The binder covered a largely hydrophobic stretch between two strands of the target, together with the loops beside it. That target was a DUF4402 domain-containing protein from a Gemmatimonadota bacterium, and the binder was a 74-residue minibinder.

Target sequence: MRLSLKVSAAVLASLSLAGPVAAQTSGSINATALVRQPITISPGQDLDFGIVLQGTPATIASTDAAAGRFDATGTANANVNIDFTLPTNLVNGANNLPIGSWTGCYNQSAAVNSSGCTAIANMAGTTATSFGNVAGAGRLWVFVGATVSPGAAQAVGTYTNTATLTLTYF

Starting binder: MSATATIKITATLDENAEELIKKQPKRKKAAEEIVRAAGLKVIPARGLIDKAVVEVEDKDGKHQIITIYFEGQQ

The predicted pose of the binder on its target:
């Protein structure tokens, strides 16, 4: 009777089945998926200097109620880059009206508020910020201001151009 | 993902600009009085030559932008 041998073979077979299984080696990674809403930008307010005087610069600060404004929505708290394309002249036919000294700021609150906005240090570069979170809604108000500098003999008429905002998630 | 939008920029040289600039302080004050008569708190107004752009705080503490156009000269 080989009961001890059968028991030993069953124990060895059990140990062989419990051998090193690489499946007990596990690692984890964070699986992240950022579900983001499309960015929407509406022209909220044009940058309108009104009537300006020959030889006299006119300035609208980005904190002024008259600042140009872009009204943006997106995913709450999502990181976003601010970039501008800004002219150096307003034009009326062949006539140029210099514009410069660009300023900008942004606000992430529920209210349109240029007077409390966060300054943009470099209007020619990329500024990193985020959409705010207003009861789950991503909001970003972007304000721009500038100085127009009419020459002493600047031709009368209406001078125009456009300012462009680009927002990019990152 | 990105989005792009534009705003218009406008400035006008008018042969009557010097006369219009003399009216600016009165026009700013009148715009502020209109806003106050509506029961709104005025936050310092910007008076342009032909309009005033006023930031106001309503009774709920929300800020709004109001533009008041002055009667133009022909």
């Amino acid at each position: 009777m080989r009961l001890s041998l059968k028991v030993s073979a069953a124990v060895l077979a059990s140990l062989s089945l419990a051998g090193p299984v690489a499946a007990q080696t596990s690692g984890s990674i964070n699986a992240t998926a950022l579900v983001r809403q499309p960015i929407t930008i509406s022209p909220g307010q044009d940058l309108d200097f009104g009537i300006v005087l020959q030889g006299t610069p006119a300035t609208i600060a980005s904190t002024d109620a008259a600042a140009g404004r872009f009204d943006a929505t997106g995913t709450a708290n999502a990181n976003v880059n601010i970039d501008f394309t800004l002219p150096t002249n307003l034009v009326n036919g062949a006539n140029n009206l210099p514009i410069g000294s660009w300023t900008g700021c942004y606000n992430q609150s529920a209210a349109v508020n240029s007077s409390g906005c966060t300054a943009i240090a470099n209007m020619a570069g990329t500024t990193a910020t985020s959409f705010g979170n207003v009861a789950g809604a991503g909001r970003l108000w972007v304000f721009v201001g500038a100085t127009v500098s009419p020459g002493a003999a600047q031709a009368v008429g209406t001078y125009t151009n456009t300012a462009t905002l680009t927002l990019t998630y990152f | 993902m990105s989005a792009t939008a534009t705003i218009k920029i406008t400035a006008t040289l008018d042969e009557n600009a010097e006369e219009l600039i003399k009216k600016q302080p009165k026009r700013k004050k009148a715009a502020e009085e209109i806003v106050r008569a509506a029961g709104l708190k005025v936050i310092p107004a910007r008076g342009l030559i032909d309009k005033a752009v006023v930031e106001v705080e309503d009774k709920d503490g929300k800020h709004q932008i109001i533009t008041i156009y002055f009667e133009g000269q022909q």

The binder's first strand, residues 2 to 13, formed backbone hydrogen bonds with the target's G157 to Y169 segment on one side and its L47 to V52 segment on the other. The binder's first helix rested against target L53, and its later strands reached the target loops around A65 and N113.

All structures and binding changes here came from a model's assessment of each predicted interface, and none was measured. Each mutant was compared with the incumbent, the best design up to that point.

## Mutant 1: positions 1 and 63

Carrying M1Q/H63Q, the modelled complex appeared about as stable as the incumbent. At the binder's N-terminus, glutamine gave up methionine's contact with target P38, kept target Y169 and hydrogen-bonded to the backbone of target I39. On the fourth strand, Q63 still touched target N113 but lost histidine's hydrogen bond to it. These changes may have offset each other, and the starting design stayed.

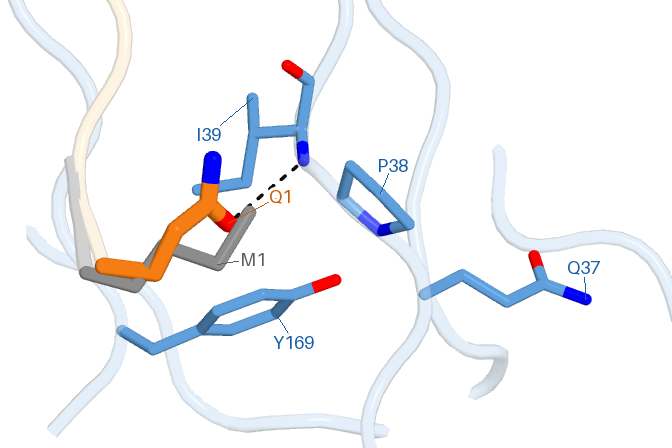
M1Q near target P38, I39 and Y169, with the old side chain gray, the new one orange and target residues blue. The close-ups each come from a single predicted structure, whose polar contacts are dashed; only those that persist from model to model count as bonds in the text.

## Mutant 2: positions 7 and 9

For I7S/I9F, the predicted outcome was a wash. On the first strand, serine kept target F70, lost target P43 and G68, and hydrogen-bonded to target D46. F9 retained target L47 and W102 and reached V144, but left F49, P87 and L90. Both kept their backbone pairing, which may explain the tolerance. Neither was retained.

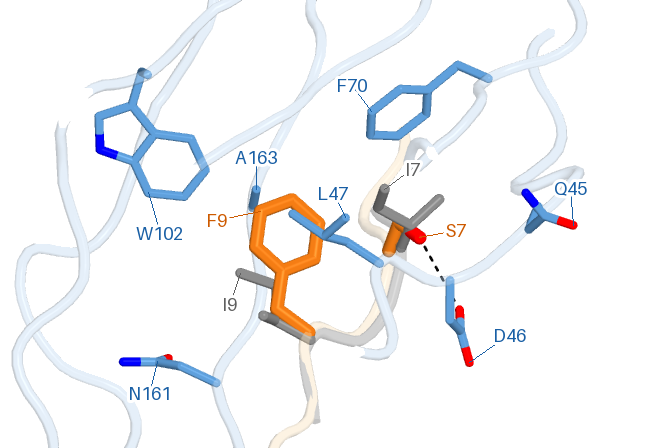
I7S and I9F beside target D46, L47, F70 and W102.

## Mutant 3: positions 5 and 44

A5S/P44S made the binder bind far better in the prediction. S5 met target I41 and L165 just as alanine had. On the second strand, P44 had made no consistent contact, whereas serine hydrogen-bonded to the backbone of target A65. Proline cannot donate such a bond, making this a plausible source of the gain, although neither substitution was tested alone. Binder Q24 also gained a bond to the backbone of target I51. This mutant became the incumbent.

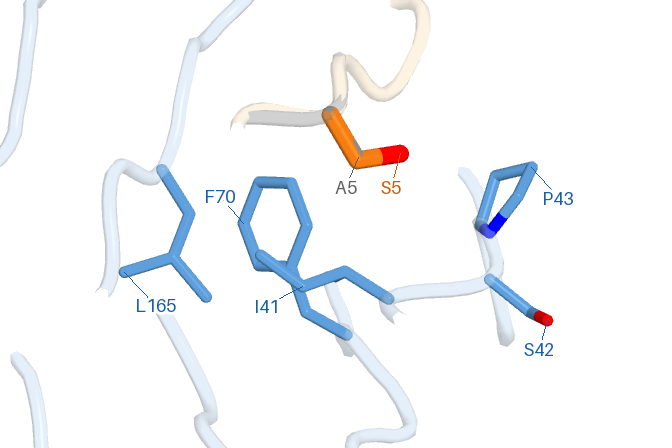
A5S near target I41, P43 and L165.

## Mutant 4: positions 11 and 12

With A11F/T12L, predicted affinity decreased. Phenylalanine kept target F49 and V52 and reached further, to L97, V148 and P150. Leucine, which has no hydroxyl, lost threonine's hydrogen bond to target T158, and its backbone bond to target V52 also went. The added bulk may have disturbed strand pairing, and the pair was dropped.

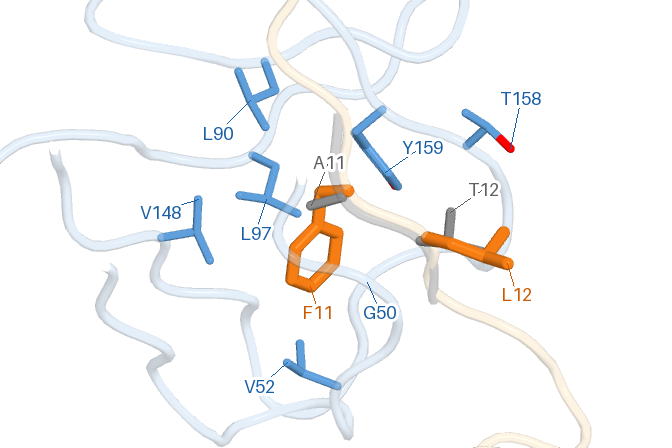
A11F and T12L among target V52, L97, V148 and T158.

## Mutant 5: positions 46 and 51

Predicted binding with R46F/K51R worsened. On the second strand, R46 had formed a salt bridge with target D64 and a hydrogen bond to the backbone of target T59; phenylalanine offered only nonpolar contact. On the third strand, R51 replaced lysine's salt bridge to target D48 with a bond to that residue's backbone. Losing charge pairing on this acidic surface probably hurt, and the incumbent stood.

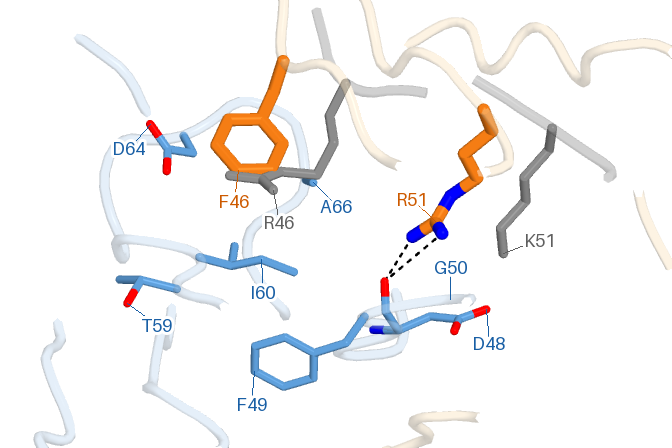
R46F and K51R near target D48, T59 and D64.

## Mutant 6: positions 8 and 13

K8I/L13N yielded a binder expected to grip the target about as firmly as the incumbent. I8 preserved the backbone bonds to target D46 and L47 while losing target T160. At the end of the first strand, asparagine exchanged leucine's contacts with target V52, Q54 and Y159 for hydrogen bonds to the backbone of target Q154 and A155. Polar bonds apparently could stand in for packing here, but the pair was not kept.

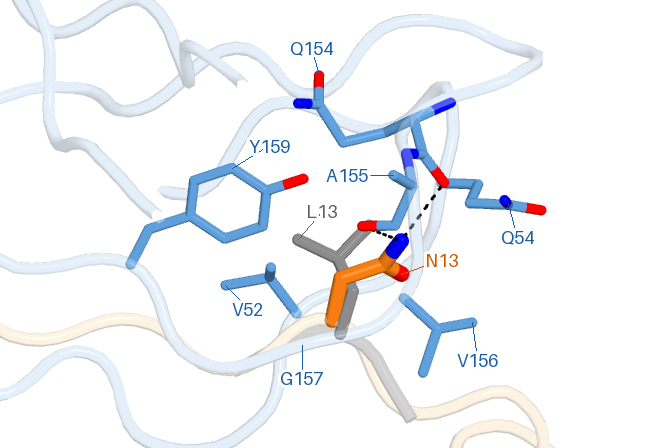
L13N among target V52, Q154, A155 and Y159.

## Mutant 7: positions 13 and 64

With L13Y/Q64D, the computed complex appeared more stable than the incumbent. Tyrosine kept target V52 and Q154, traded Y159 for A155 and V156, and hydrogen-bonded to target Q54. Binder position 64, on the fourth strand, only grazed target V112 before and after. The contacts pointed toward the aromatic ring, without excluding an indirect effect of aspartate. Both substitutions were carried forward.

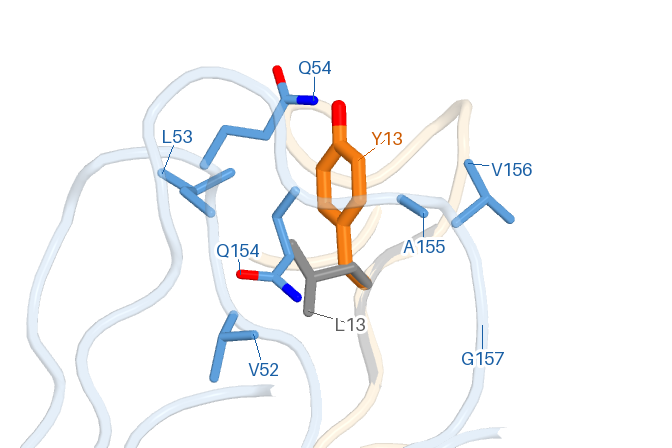
L13Y beside target V52, Q54, A155 and V156.

## Mutant 8: positions 5 and 55

The modelled outcome for S5L/E55D was a loss. Leucine added target S42 and P43 to the existing I41 contact. On the third strand, E55 had hydrogen-bonded to the side chains and backbone of target S114 and S115, whereas the shorter aspartate bonded only to S115. Reduced reach or crowding at position 5 could have been responsible, and the pair was discarded.

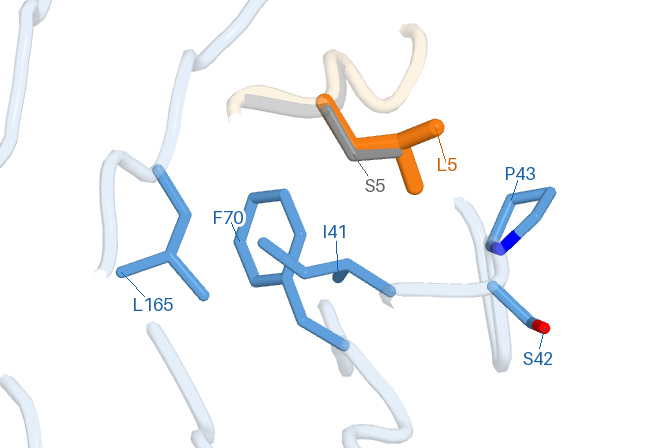
S5L near target I41, S42 and P43.

## Mutant 9: positions 13 and 63

According to the prediction, Y13K/H63Q made binding far worse. Lysine lost tyrosine's contacts with target V52 and Q154 and its hydrogen bond to Q54. Q63 kept a bond to target N113 and touched A111. H63Q had been tolerated in the first mutant, casting suspicion on lysine, which supplied neither a ring nor side-chain hydrogen bonds. The background differed, however, so this remained an inference. The incumbent stayed.

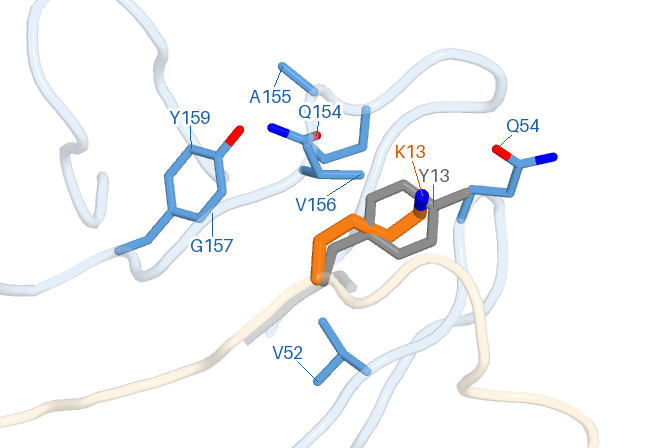
Y13K among target V52, Q54, Q154 and V156.

## Mutant 10: positions 21 and 63

For I21W/H63S, computed affinity fell below the incumbent's. In the first helix, isoleucine had touched both target I51 and L53, while tryptophan met only L53. Serine, probably too short, lost histidine's packing and hydrogen bond with target N113. Either change could have mattered, and neither was kept.

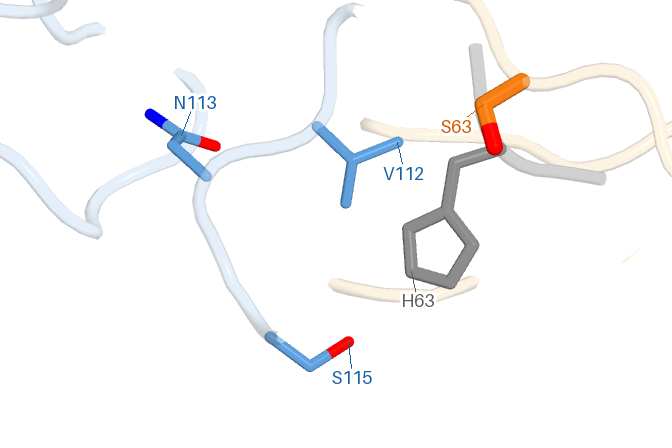
H63S near target V112, N113 and S115.

## Mutant 11: positions 1 and 64

Modelled binding with M1V/D64L worsened sharply. Valine kept target Y169 but lost P38, with no new hydrogen bond in exchange. Binder position 64 went from brushing target V112 to no consistent contact. Such small changes did not explain so large a drop, and the pair was set aside.

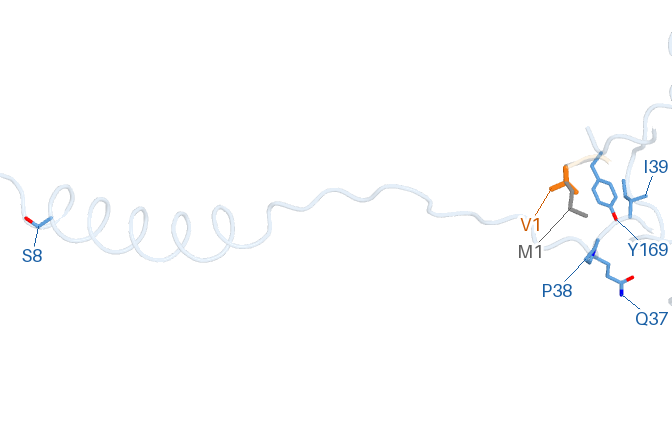
M1V near target P38, I39 and Y169.

## Mutant 12: positions 24 and 55

Q24R/E55N gave a binder predicted to hold the target less firmly. In the first helix, arginine bonded to the backbone of target F49 as well as I51, but lost glutamine's packing against I51. N55 kept target A65 and lost every bond to S114 and S115. As with aspartate, a shorter side chain seemed poorly suited to that serine loop. The incumbent remained.

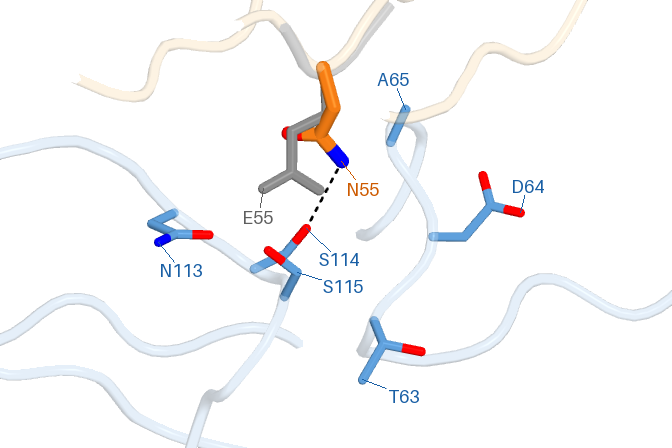
E55N near target A65, S114 and S115.

## Mutant 13: positions 14 and 21

Bearing D14V/I21M, the predicted complex looked less stable than the incumbent. In the loop after the first strand, D14 had only skimmed target V156, while valine settled against target I51. M21 kept target L53 but lost I51, as did binder T12 and L20. Valine may have rearranged the packing around target I51 unfavorably, and the pair was dropped.

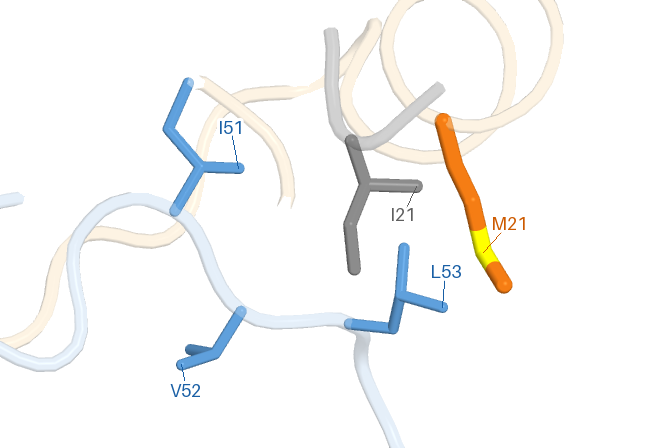
I21M beside target I51, V52 and L53.

## Mutant 14: positions 13 and 25

Against the incumbent, Y13F/P25A was a predicted gain. Without the hydroxyl, the ring lost its hydrogen bond to target Q54 and left A155 and V156, but gained target L53, L97, P150 and Y159. Phenylalanine seemed to fit this more hydrophobic pocket. Position 25 made no consistent contact either way, though removing a proline could have steadied the first helix. This mutant became the incumbent.

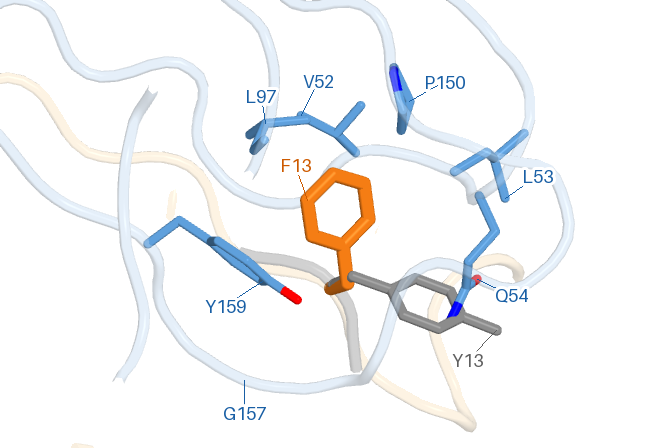
Y13F among target L53, L97, P150 and Y159.

## Mutant 15: positions 1 and 24

M1F/Q24W left the binder with far weaker predicted binding. F1, like valine earlier, kept target Y169 and lost P38 without compensation. Tryptophan still touched target I51 but lost glutamine's hydrogen bond to its backbone. That bond had also vanished in the neutral sixth mutant, so its loss alone was an unlikely explanation. Neither substitution was kept.

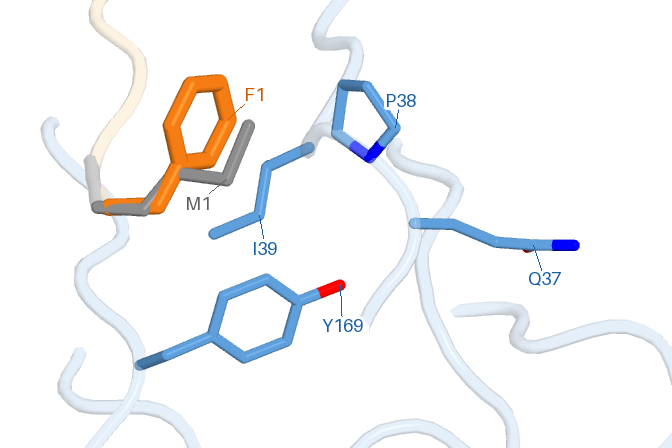
M1F near target P38, I39 and Y169.

## Mutant 16: positions 14 and 67

With D14I/T67I, modelled affinity decreased greatly. I14 lay against target I51, as valine had, whereas aspartate had only brushed target Q54 and V156. On the fourth strand, position 67 stayed marginally in touch with target Q45. The contacts did not account for the drop, though a branched hydrophobic residue at position 14 had again accompanied a loss. The incumbent stood.

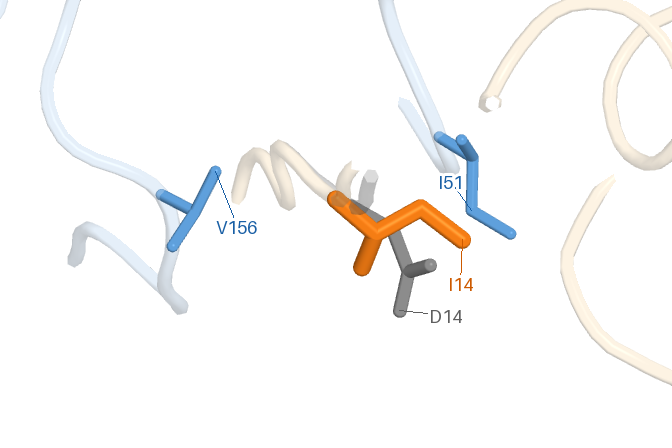
D14I near target I51 and V156.

## Mutant 17: positions 13 and 21

Predicted binding with F13E/I21M held about level. Glutamate left the pocket lined by target L97, P150 and Y159, hydrogen-bonded to the backbone of target Q54, and touched A155 and V156. As with asparagine, bonding to the target backbone may have compensated. M21 this time kept both target I51 and L53, which suggested that D14V was the likelier problem in the thirteenth mutant. The incumbent was unchanged.

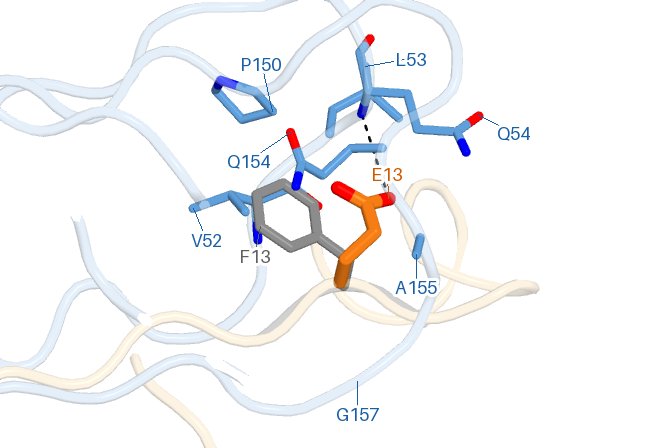
F13E beside target Q54, P150, Q154 and A155.

## Mutant 18: positions 44 and 55

S44A/E55R produced a binder expected to grip the target far less firmly. Alanine lost serine's hydrogen bond to target A65, and arginine lost all of glutamate's contacts, including those with target S114 and S115. Binder Q24 and R46 also lost backbone partners on the target. Removing two polar anchors together probably loosened this side of the interface, and the pair was rejected.

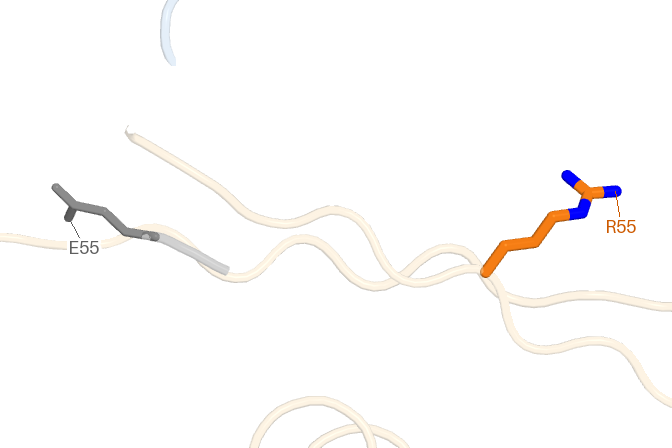
E55R with the old binder overlaid on the new pose, with no target residue close enough to draw.

## The final design

The best design was the fourteenth mutant, which differed from the start by A5S/L13F/P25A/P44S/Q64D. It had a confidently modelled interface and far better predicted binding than the starting binder.

Final binder: MSATSTIKITATFDENAEELIKKQAKRKKAAEEIVRAAGLKVISARGLIDKAVVEVEDKDGKHDIITIYFEGQQ

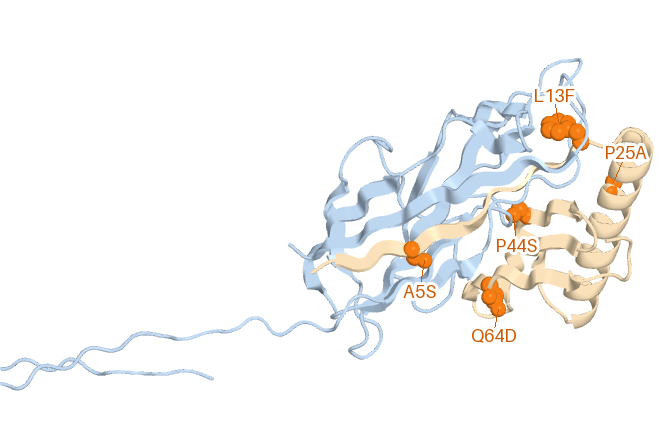
The final complex, with the target pale blue, the binder pale orange and side chains that differ from the start as orange spheres.

Because substitutions came in pairs, lessons about single positions remained inferences. The predictions favored a first strand with intact backbone pairing, small residues at binder positions 5 and 11, and threonine at 12. I7 and I9 filled hydrophobic sites, though with some latitude. Position 13 did best with an aromatic ring, especially phenylalanine; polar residues that bonded to the target backbone were tolerated, while lysine was disfavored.

Beyond that strand, the predictions favored isoleucine or methionine at binder position 21 against target I51 and L53, and glutamine at 24. They also favored a spread of polar anchors: S44 for target A65, R46 and K51 for target D64 and D48, E55 for target S114 and S115, and H63 for target N113. The changes to avoid were shortening or reversing the charge of binder E55, valine or phenylalanine at position 1, tryptophan at 21 or 24, and hydrophobic replacements for binder D14, R46 or D64.